Engineer: Which surface of the target does the binder cover?

Analyst: A mostly helical face, with adjoining loops, on a YdhG-like domain-containing protein from Listeriaceae. Every structure here is a prediction, and each effect comes from comparing modelled interfaces, with nothing measured.

Engineer: The target sequence is: MTKIPDVTTYILNADEEAQPVMEVLRQIILETIPGLEEKISYNVPFYHYHGQFVGFSAHKQHISFGFGSDVVTAEMRSELEAKGYKLGKGTLQIKFNQAVPVAEIKTILKAKAVLNSEIERTKNNK

The starting design, a 77-residue minibinder, is: MELEIKSIRPYARKNGKEVYVVLGLLRNKDGEVILALRAKVEREKDGKFRVIKLRVQDKELYREALKQLKKVIEELQ

The predicted pose of the binder on its target:
């Protein structure tokens, strides 16, 4: 079985409907937080920034954007759900015909980056 | 608004015409991503490109996306 070597190949090998959604996600991630490391981990696009950061994966009918828990406020969750997005505890699903919620994703990325930096600083100071 | 091409790939050959898939990002004047597009463009026998299919995430921006795509593919000549 062929291992996918990079995020570009991952996106281009996905269903054609998924490709533009993933490309928007990728560019938002790379541009919002300078200094990320982009790689394939767990067989999906995954990003490191002071530790494990965010990732995304293509599924049959949606893209799953994974950021972990505790960075989405109750207000943002309610607003996204009212717009028709499905959220888990640390994931956001974006259907292929659904707009990417760019502003909300940028907010999530910034919050996760701050969290990661604070956790790493605390560990390094001990 | 400007279109940034992310990839152009051969897709198929139909009736002697090469068809390509284009992935692009539409950005505002500040460089922020507005939406993405996926298109199929066809190289005609005379060497000119023609958009044969355009898929955008926001239907209200379809005409602007098409306008920007046509502008970019004419510049590829």
């Amino acid at each position: 079985m062929t291992k996918i070597p990079d995020v570009t190949t991952y996106i281009l090998n996905a269903d054609e409907e998924a490709q533009p959604v993933m490309e928007v996600l990728r560019q938002i991630i790379l541009e919002t937080i300078p200094g990320l490391e982009e790689k394939i981990s767990y067989n999906v696009p995954f990003y490191h920034y002071h530790g494990q950061f965010v990732g995304f994966s293509a599924h049959k009918q949606h893209i799953s954007f994974g950021f972990g828990s505790d960075v989405v406020t109750a207000e943002m969750r309610s607003e996204l759900e009212a717009k028709g997005y499905k959220l888990g505890k640390g994931t956001l699903q974006i259907k292929f015909n659904q707009a990417v919620p760019v502003a909300e994703i940028k907010t999530i990325l910034k919050a996760k980056a701050v969290l990661n930096s604070e956790i790493e600083r605390t560990k390094n100071n001990k | 608004m400007e279109l940034e091409i992310k990839s152009i790939r051969p897709y198929a050959r139909k009736n002697g015409k090469e068809v390509y898939v284009v992935l692009g990002l539409l950005r505002n004047k500040d460089g922020e991503v507005i939406l993405a597009l996926r298109a199929k463009v066809e190289r005609e026998k005379d060497g000119k490109f023609r958009v044969i299919k355009l898929r955008v995430q926001d239907k209200e921006l379809y005409r602007e996306a098409l306008k920007q795509l046509k502008k970019v593919i004419e510049e590829l000549q």

Each candidate alters the parent, the best design so far. What do the binder replacements K6E, L23F and R38F do together?

Analyst: They sit on strands 1, 2 and 3, with no assignable contacts because the start has no reliable placement on the target. The candidate ranks worse. Its placement is also uncertain, so contacts cannot say why.

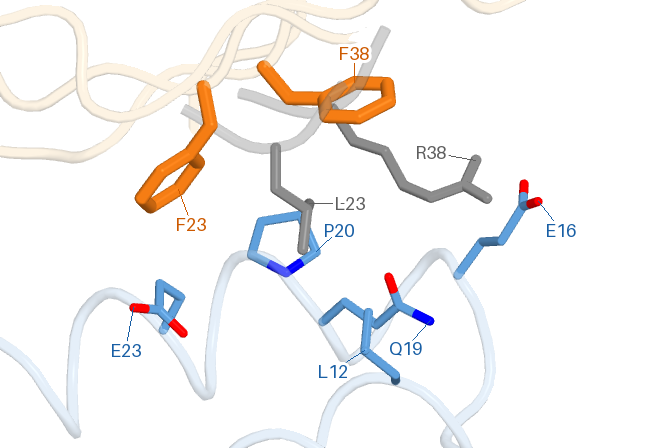
L23F and R38F near target L12, E16, Q19, P20 and E23, with old side chains gray, new ones orange and target residues blue. Each close-up shows one of several predicted models, with close polar atoms joined by dashes; some don't hold up in repeat predictions, and the text doesn't count them.

Engineer: What about A36V, on strand 3?

Analyst: The alanine has no known partner either. This ranks lower, again with no settled binding mode to interpret.

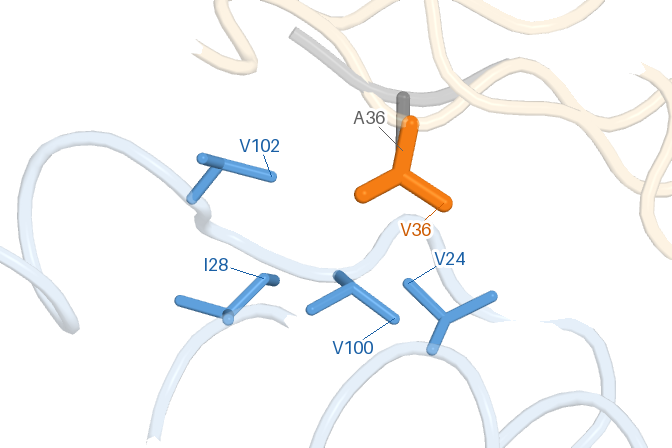
A36V near target V24, I28, V100 and V102, with the old binder laid onto the new pose.

Engineer: And L23R, a charge on strand 2?

Analyst: The leucine's contacts are undefined. The replacement is computed to be unfavorable, and the binder remains unplaced.

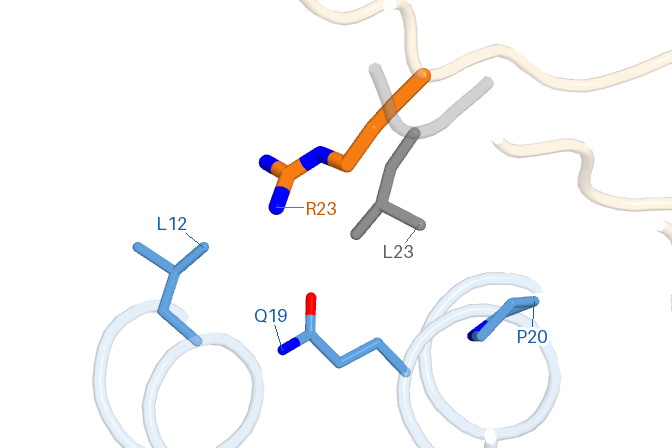
L23R near target L12, Q19 and P20.

Engineer: How do R9V, R27N and E32Y fare?

Analyst: They remove charges from strand 1, strand 2 and a loop, none with an established partner. The candidate ranks worse and its position stays unresolved, so the start remains the parent.

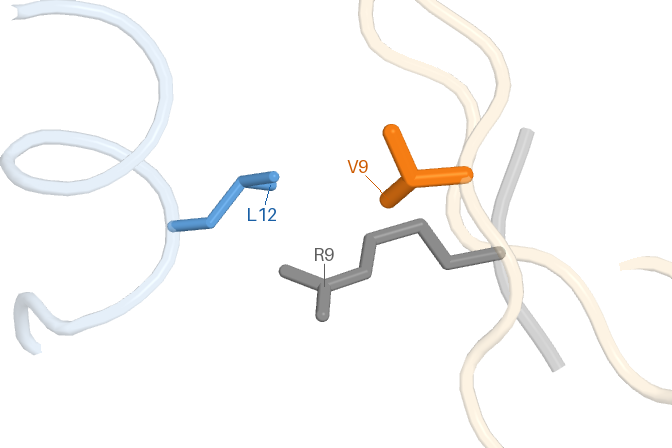
R9V near target L12.

Engineer: What does Q57N do?

Analyst: It shortens a strand 4 amide that has no defined contacts. Predicted affinity rises, and this becomes the parent. The binder now has a credible placement, with N57 against target V21 and hydrogen-bonded to the backbone of target Q98. The shorter side chain may hold its amide at a suitable distance from that loop.

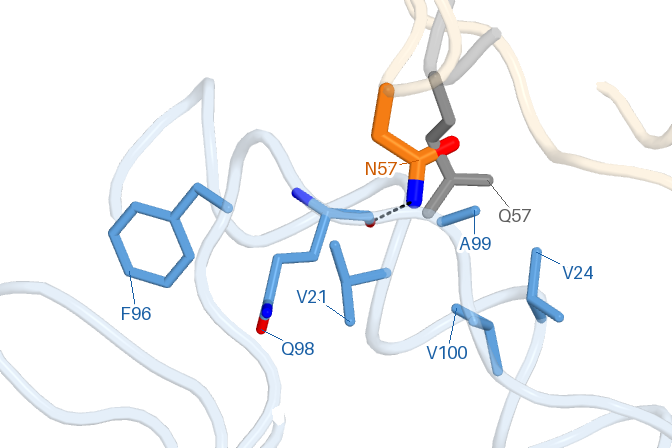
Q57N near target V21, V24, F96, Q98, A99 and V100.

Engineer: What about L23G with K40N?

Analyst: Binder L23 grazes target L12 and E23, while K40, on strand 3, forms a salt bridge with target E16. Predicted affinity falls, and the placement becomes unreliable. Losing the charge pair could be responsible, as could loosening a strand with glycine.

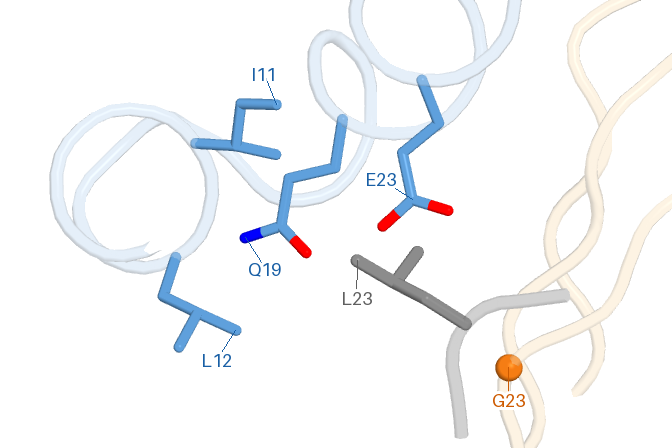
L23G near target I11, L12, Q19 and E23.

Engineer: And R27I?

Analyst: Binder R27 pairs with target E31. The candidate ranks far lower and has no dependable pose. Isoleucine cannot complement a carboxylate, so that salt bridge is probably an important anchor.

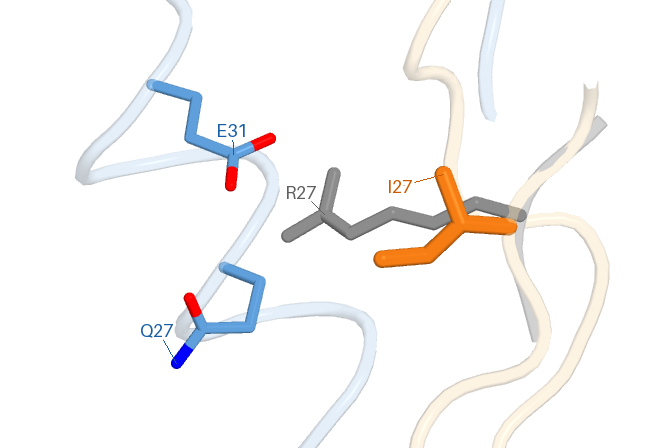
R27I near target Q27 and E31, with the variant laid onto the earlier design's pose.

Engineer: What happens with A36F?

Analyst: The alanine rests against target P20. This ranks worse, with the docking again uncertain. A phenyl ring may be too large where the strand lies close to the helix.

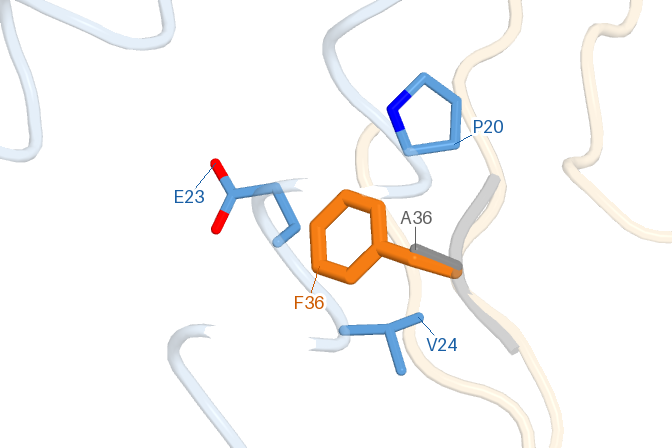
A36F near target P20, E23 and V24.

Engineer: How about A36Y, L37M and R38N, consecutive on strand 3?

Analyst: A36 touches target P20, and L37 has no lasting target contact. R38 lies against target E16 and Q19, with a salt bridge to the former and a hydrogen bond to the latter. The set is computed to be strongly unfavorable, leaving no clear placement. Crowding at 36 would fit the phenylalanine result, but the effects cannot be separated.

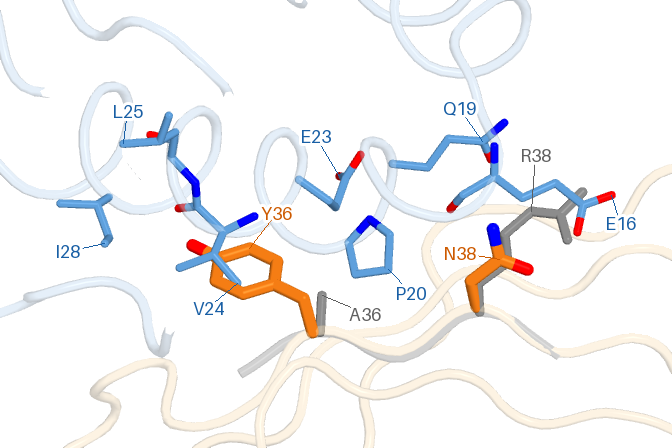
A36Y and R38N near target E16, Q19, P20, E23 and V24, with the variant laid onto the earlier design's pose.

Engineer: What does L25A do?

Analyst: Binder L25, on strand 2, lies across target E23 and Q27. Predicted affinity decreases sharply, and the pose is no longer trustworthy. Even polar side chains offer carbon stems for packing, and alanine is probably too short to cover them.

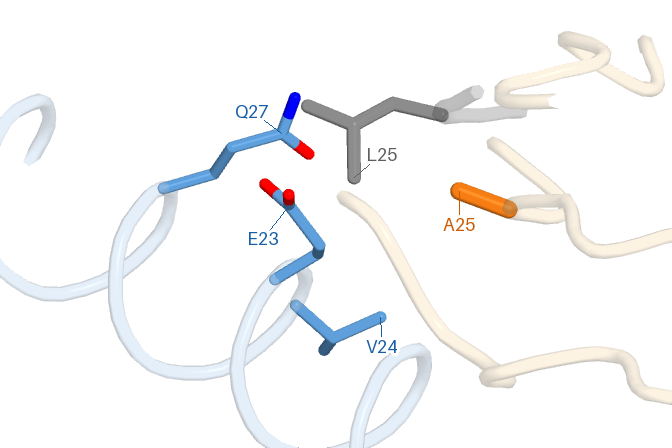
L25A near target E23, V24 and Q27.

Engineer: And R38F with R55T?

Analyst: R38 engages target E16 and Q19, while R55, on strand 4, packs and forms a salt bridge with target E17. The pair ranks better and is carried forward. F38 spreads over target I11, L12, Q19, P20 and E23, while T55 and N57 both meet target P20. Nonpolar packing may outweigh the lost salt bridges, though neither replacement can be credited alone.

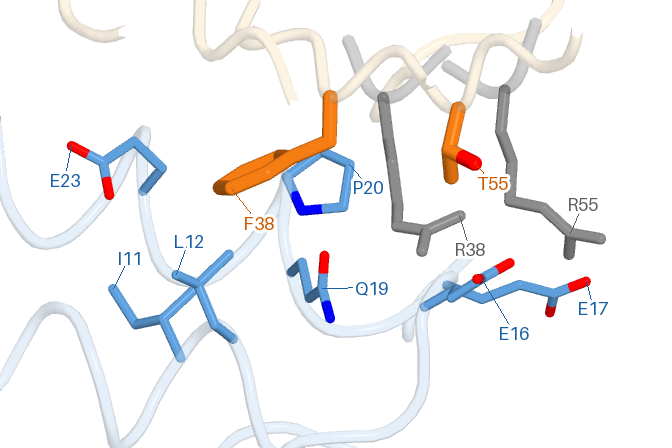
R38F and R55T near target I11, L12, E16, E17, Q19, P20 and E23.

Engineer: What if that position changes again, with F38S?

Analyst: The ring covers the patch from target I11 to E23. Predicted affinity increases, making this the parent. S38 hydrogen-bonds to target Q19 and packs against it and P20. Binder L23 now reaches target I11, and binder R9 gains a salt bridge to target D6 and a hydrogen bond to T9. The ring is evidently dispensable, and a smaller residue may let neighboring strands settle closer.

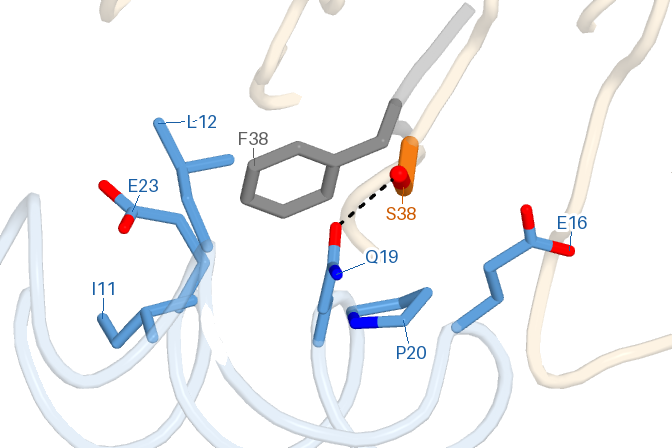
F38S near target I11, L12, E16, Q19, P20 and E23.

Engineer: How does K53L fare?

Analyst: Binder K53, on strand 4, rests on target E16 and pairs with its charge. The candidate ranks much worse and loses its defined placement. Leucine keeps nonpolar bulk but no charge, which suggests the salt bridge matters.

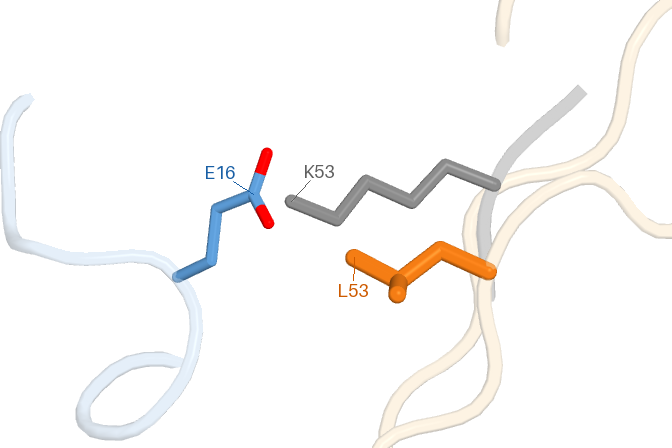
K53L near target E16.

Engineer: What about D58P?

Analyst: Binder D58 sits in a loop with no persistent target partner. The replacement is computed to be favorable and is kept. P58 packs against target A99, N57 regains its bond to the target Q98 backbone, and binder R27 hydrogen-bonds to target Q27, though binder R9 leaves target T8. Proline may stiffen the loop while adding a small nonpolar contact.

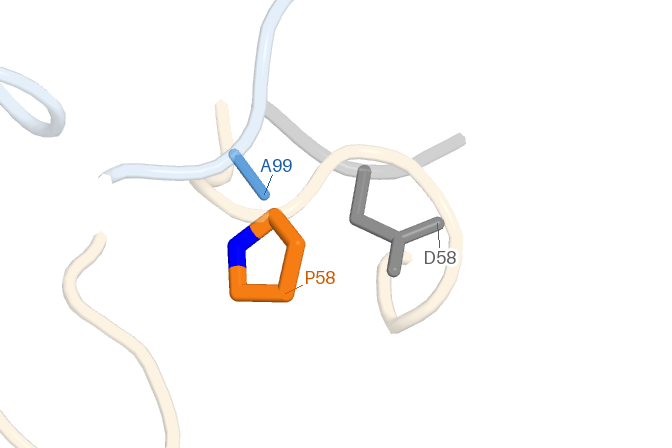
D58P near target A99.

Engineer: And R9H?

Analyst: Binder R9 hydrogen-bonds to target T9 and lies against L12. This ranks lower. Histidine holds no stable contact, and binder V21 and L23 lose target L12 and I11 respectively, although L23 picks up Q19. Arginine's reach probably helps hold this edge down.

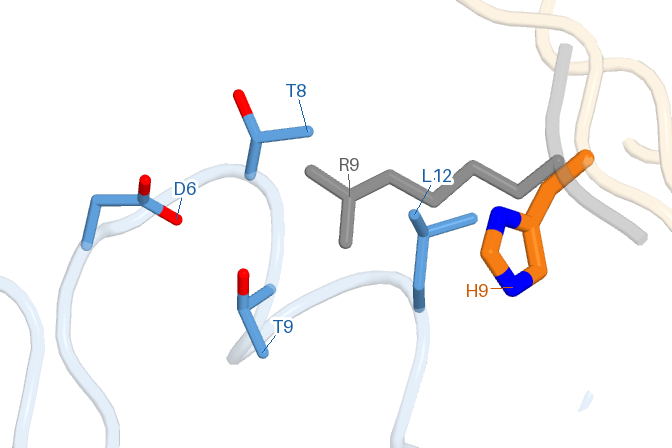
R9H near target D6, T8, T9 and L12.

Engineer: What does F49Y do?

Analyst: Binder F49, on strand 4, makes no regular contact with the target. The ranking is essentially unchanged, so the parent stays. Tyrosine also stays clear, presumably leaving its hydroxyl nothing on the target to bind.

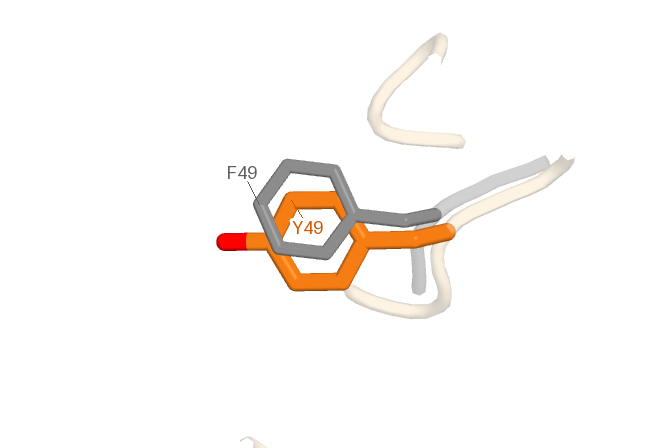
F49Y, with no target residue close enough to draw.

Engineer: How about V33R?

Analyst: Binder V33, in a loop, packs against target V24. Predicted affinity falls steeply. Arginine finds no steady partner, and binder R27 loses its bond to target Q27. Binder L25 gains target E23 and N57 bonds to the target F96 backbone, apparently without compensating. A long, charged side chain seems ill suited to this nonpolar spot.

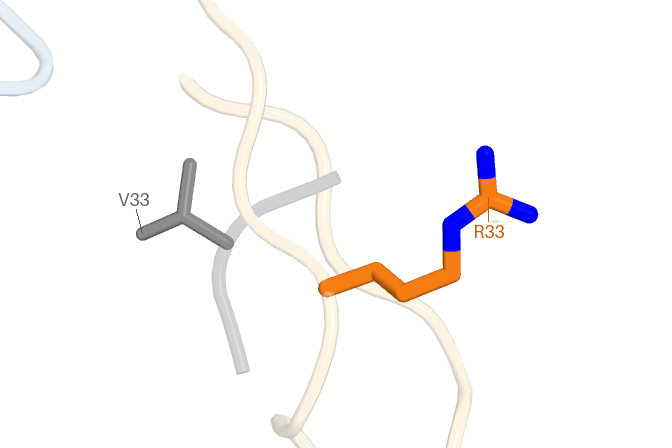
V33R, with the old binder laid onto the new pose and no target residue close enough to draw.

Engineer: And L25I, A36G and L69F together?

Analyst: L25 touches target Q27, A36 touches target P20 and E23, and L69, on the binder's helix, has no consistent target contact. The candidate ranks higher and is adopted. I25 spans target E23, V24 and Q27, G36 only brushes P20 and V24, and F69 stays out of the interface. Binder K6 gains target E23 and Q27, and R9 regains target T8, while the bond from binder R27 to target Q27 goes. Less bulk at 36 may let the sheet lie closer, but no replacement is isolated.

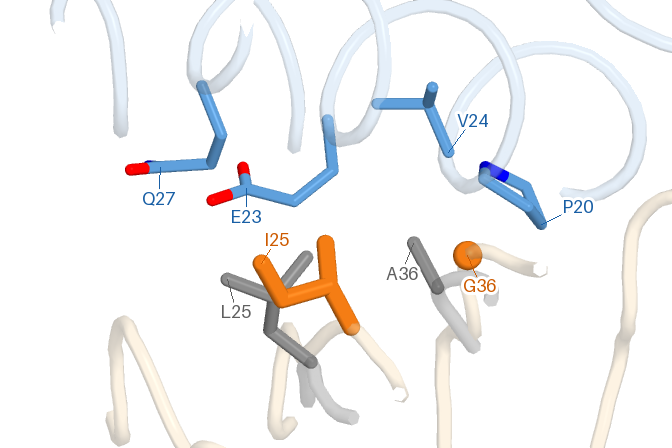
L25I and A36G near target P20, E23, V24 and Q27.

Engineer: Which design is best overall?

Analyst: That one, which ranks far better than the start and has a confidently predicted interface. It carries L25I, A36G, R38S, R55T, Q57N, D58P and L69F.

Its sequence is: MELEIKSIRPYARKNGKEVYVVLGILRNKDGEVILGLSAKVEREKDGKFRVIKLTVNPKELYREALKQFKKVIEELQ

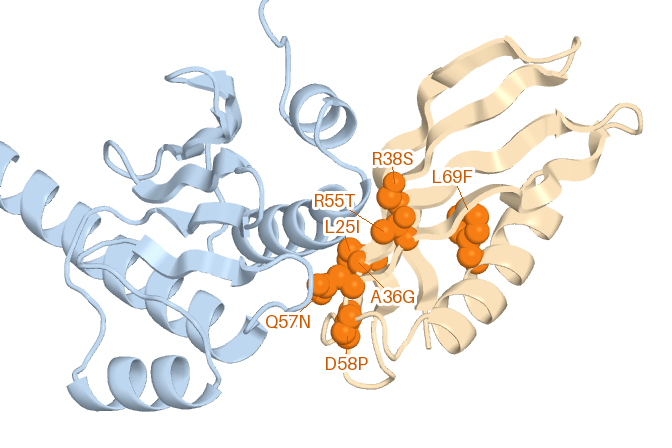
The whole final complex, with the target pale blue, the binder pale orange and side chains that differ from the start as orange spheres.

Engineer: So what does this target want from a binder?

Analyst: The predictions favor a close-lying sheet with positive charges at its edges: binder R27 for target E31, K53 and K40 for target E16, and a long R9 reaching target D6 and T9. Between them, they favor nonpolar packing from binder I25 and V33 around target V24, with binder V21 and L23 covering target L12.

Near target P20, compact residues are preferred: a tiny one at 36, a serine at 38 that bonds to target Q19, and threonine at 55, although G36 and T55 appear only in combinations. Binder N57 supplies an amide for the backbone of target F96 and Q98, and P58 rests on target A99.

The predictions argue against aromatic bulk at binder position 36, alanine at 25, arginine at 33, histidine at 9, and nonpolar replacements for R27 or K53.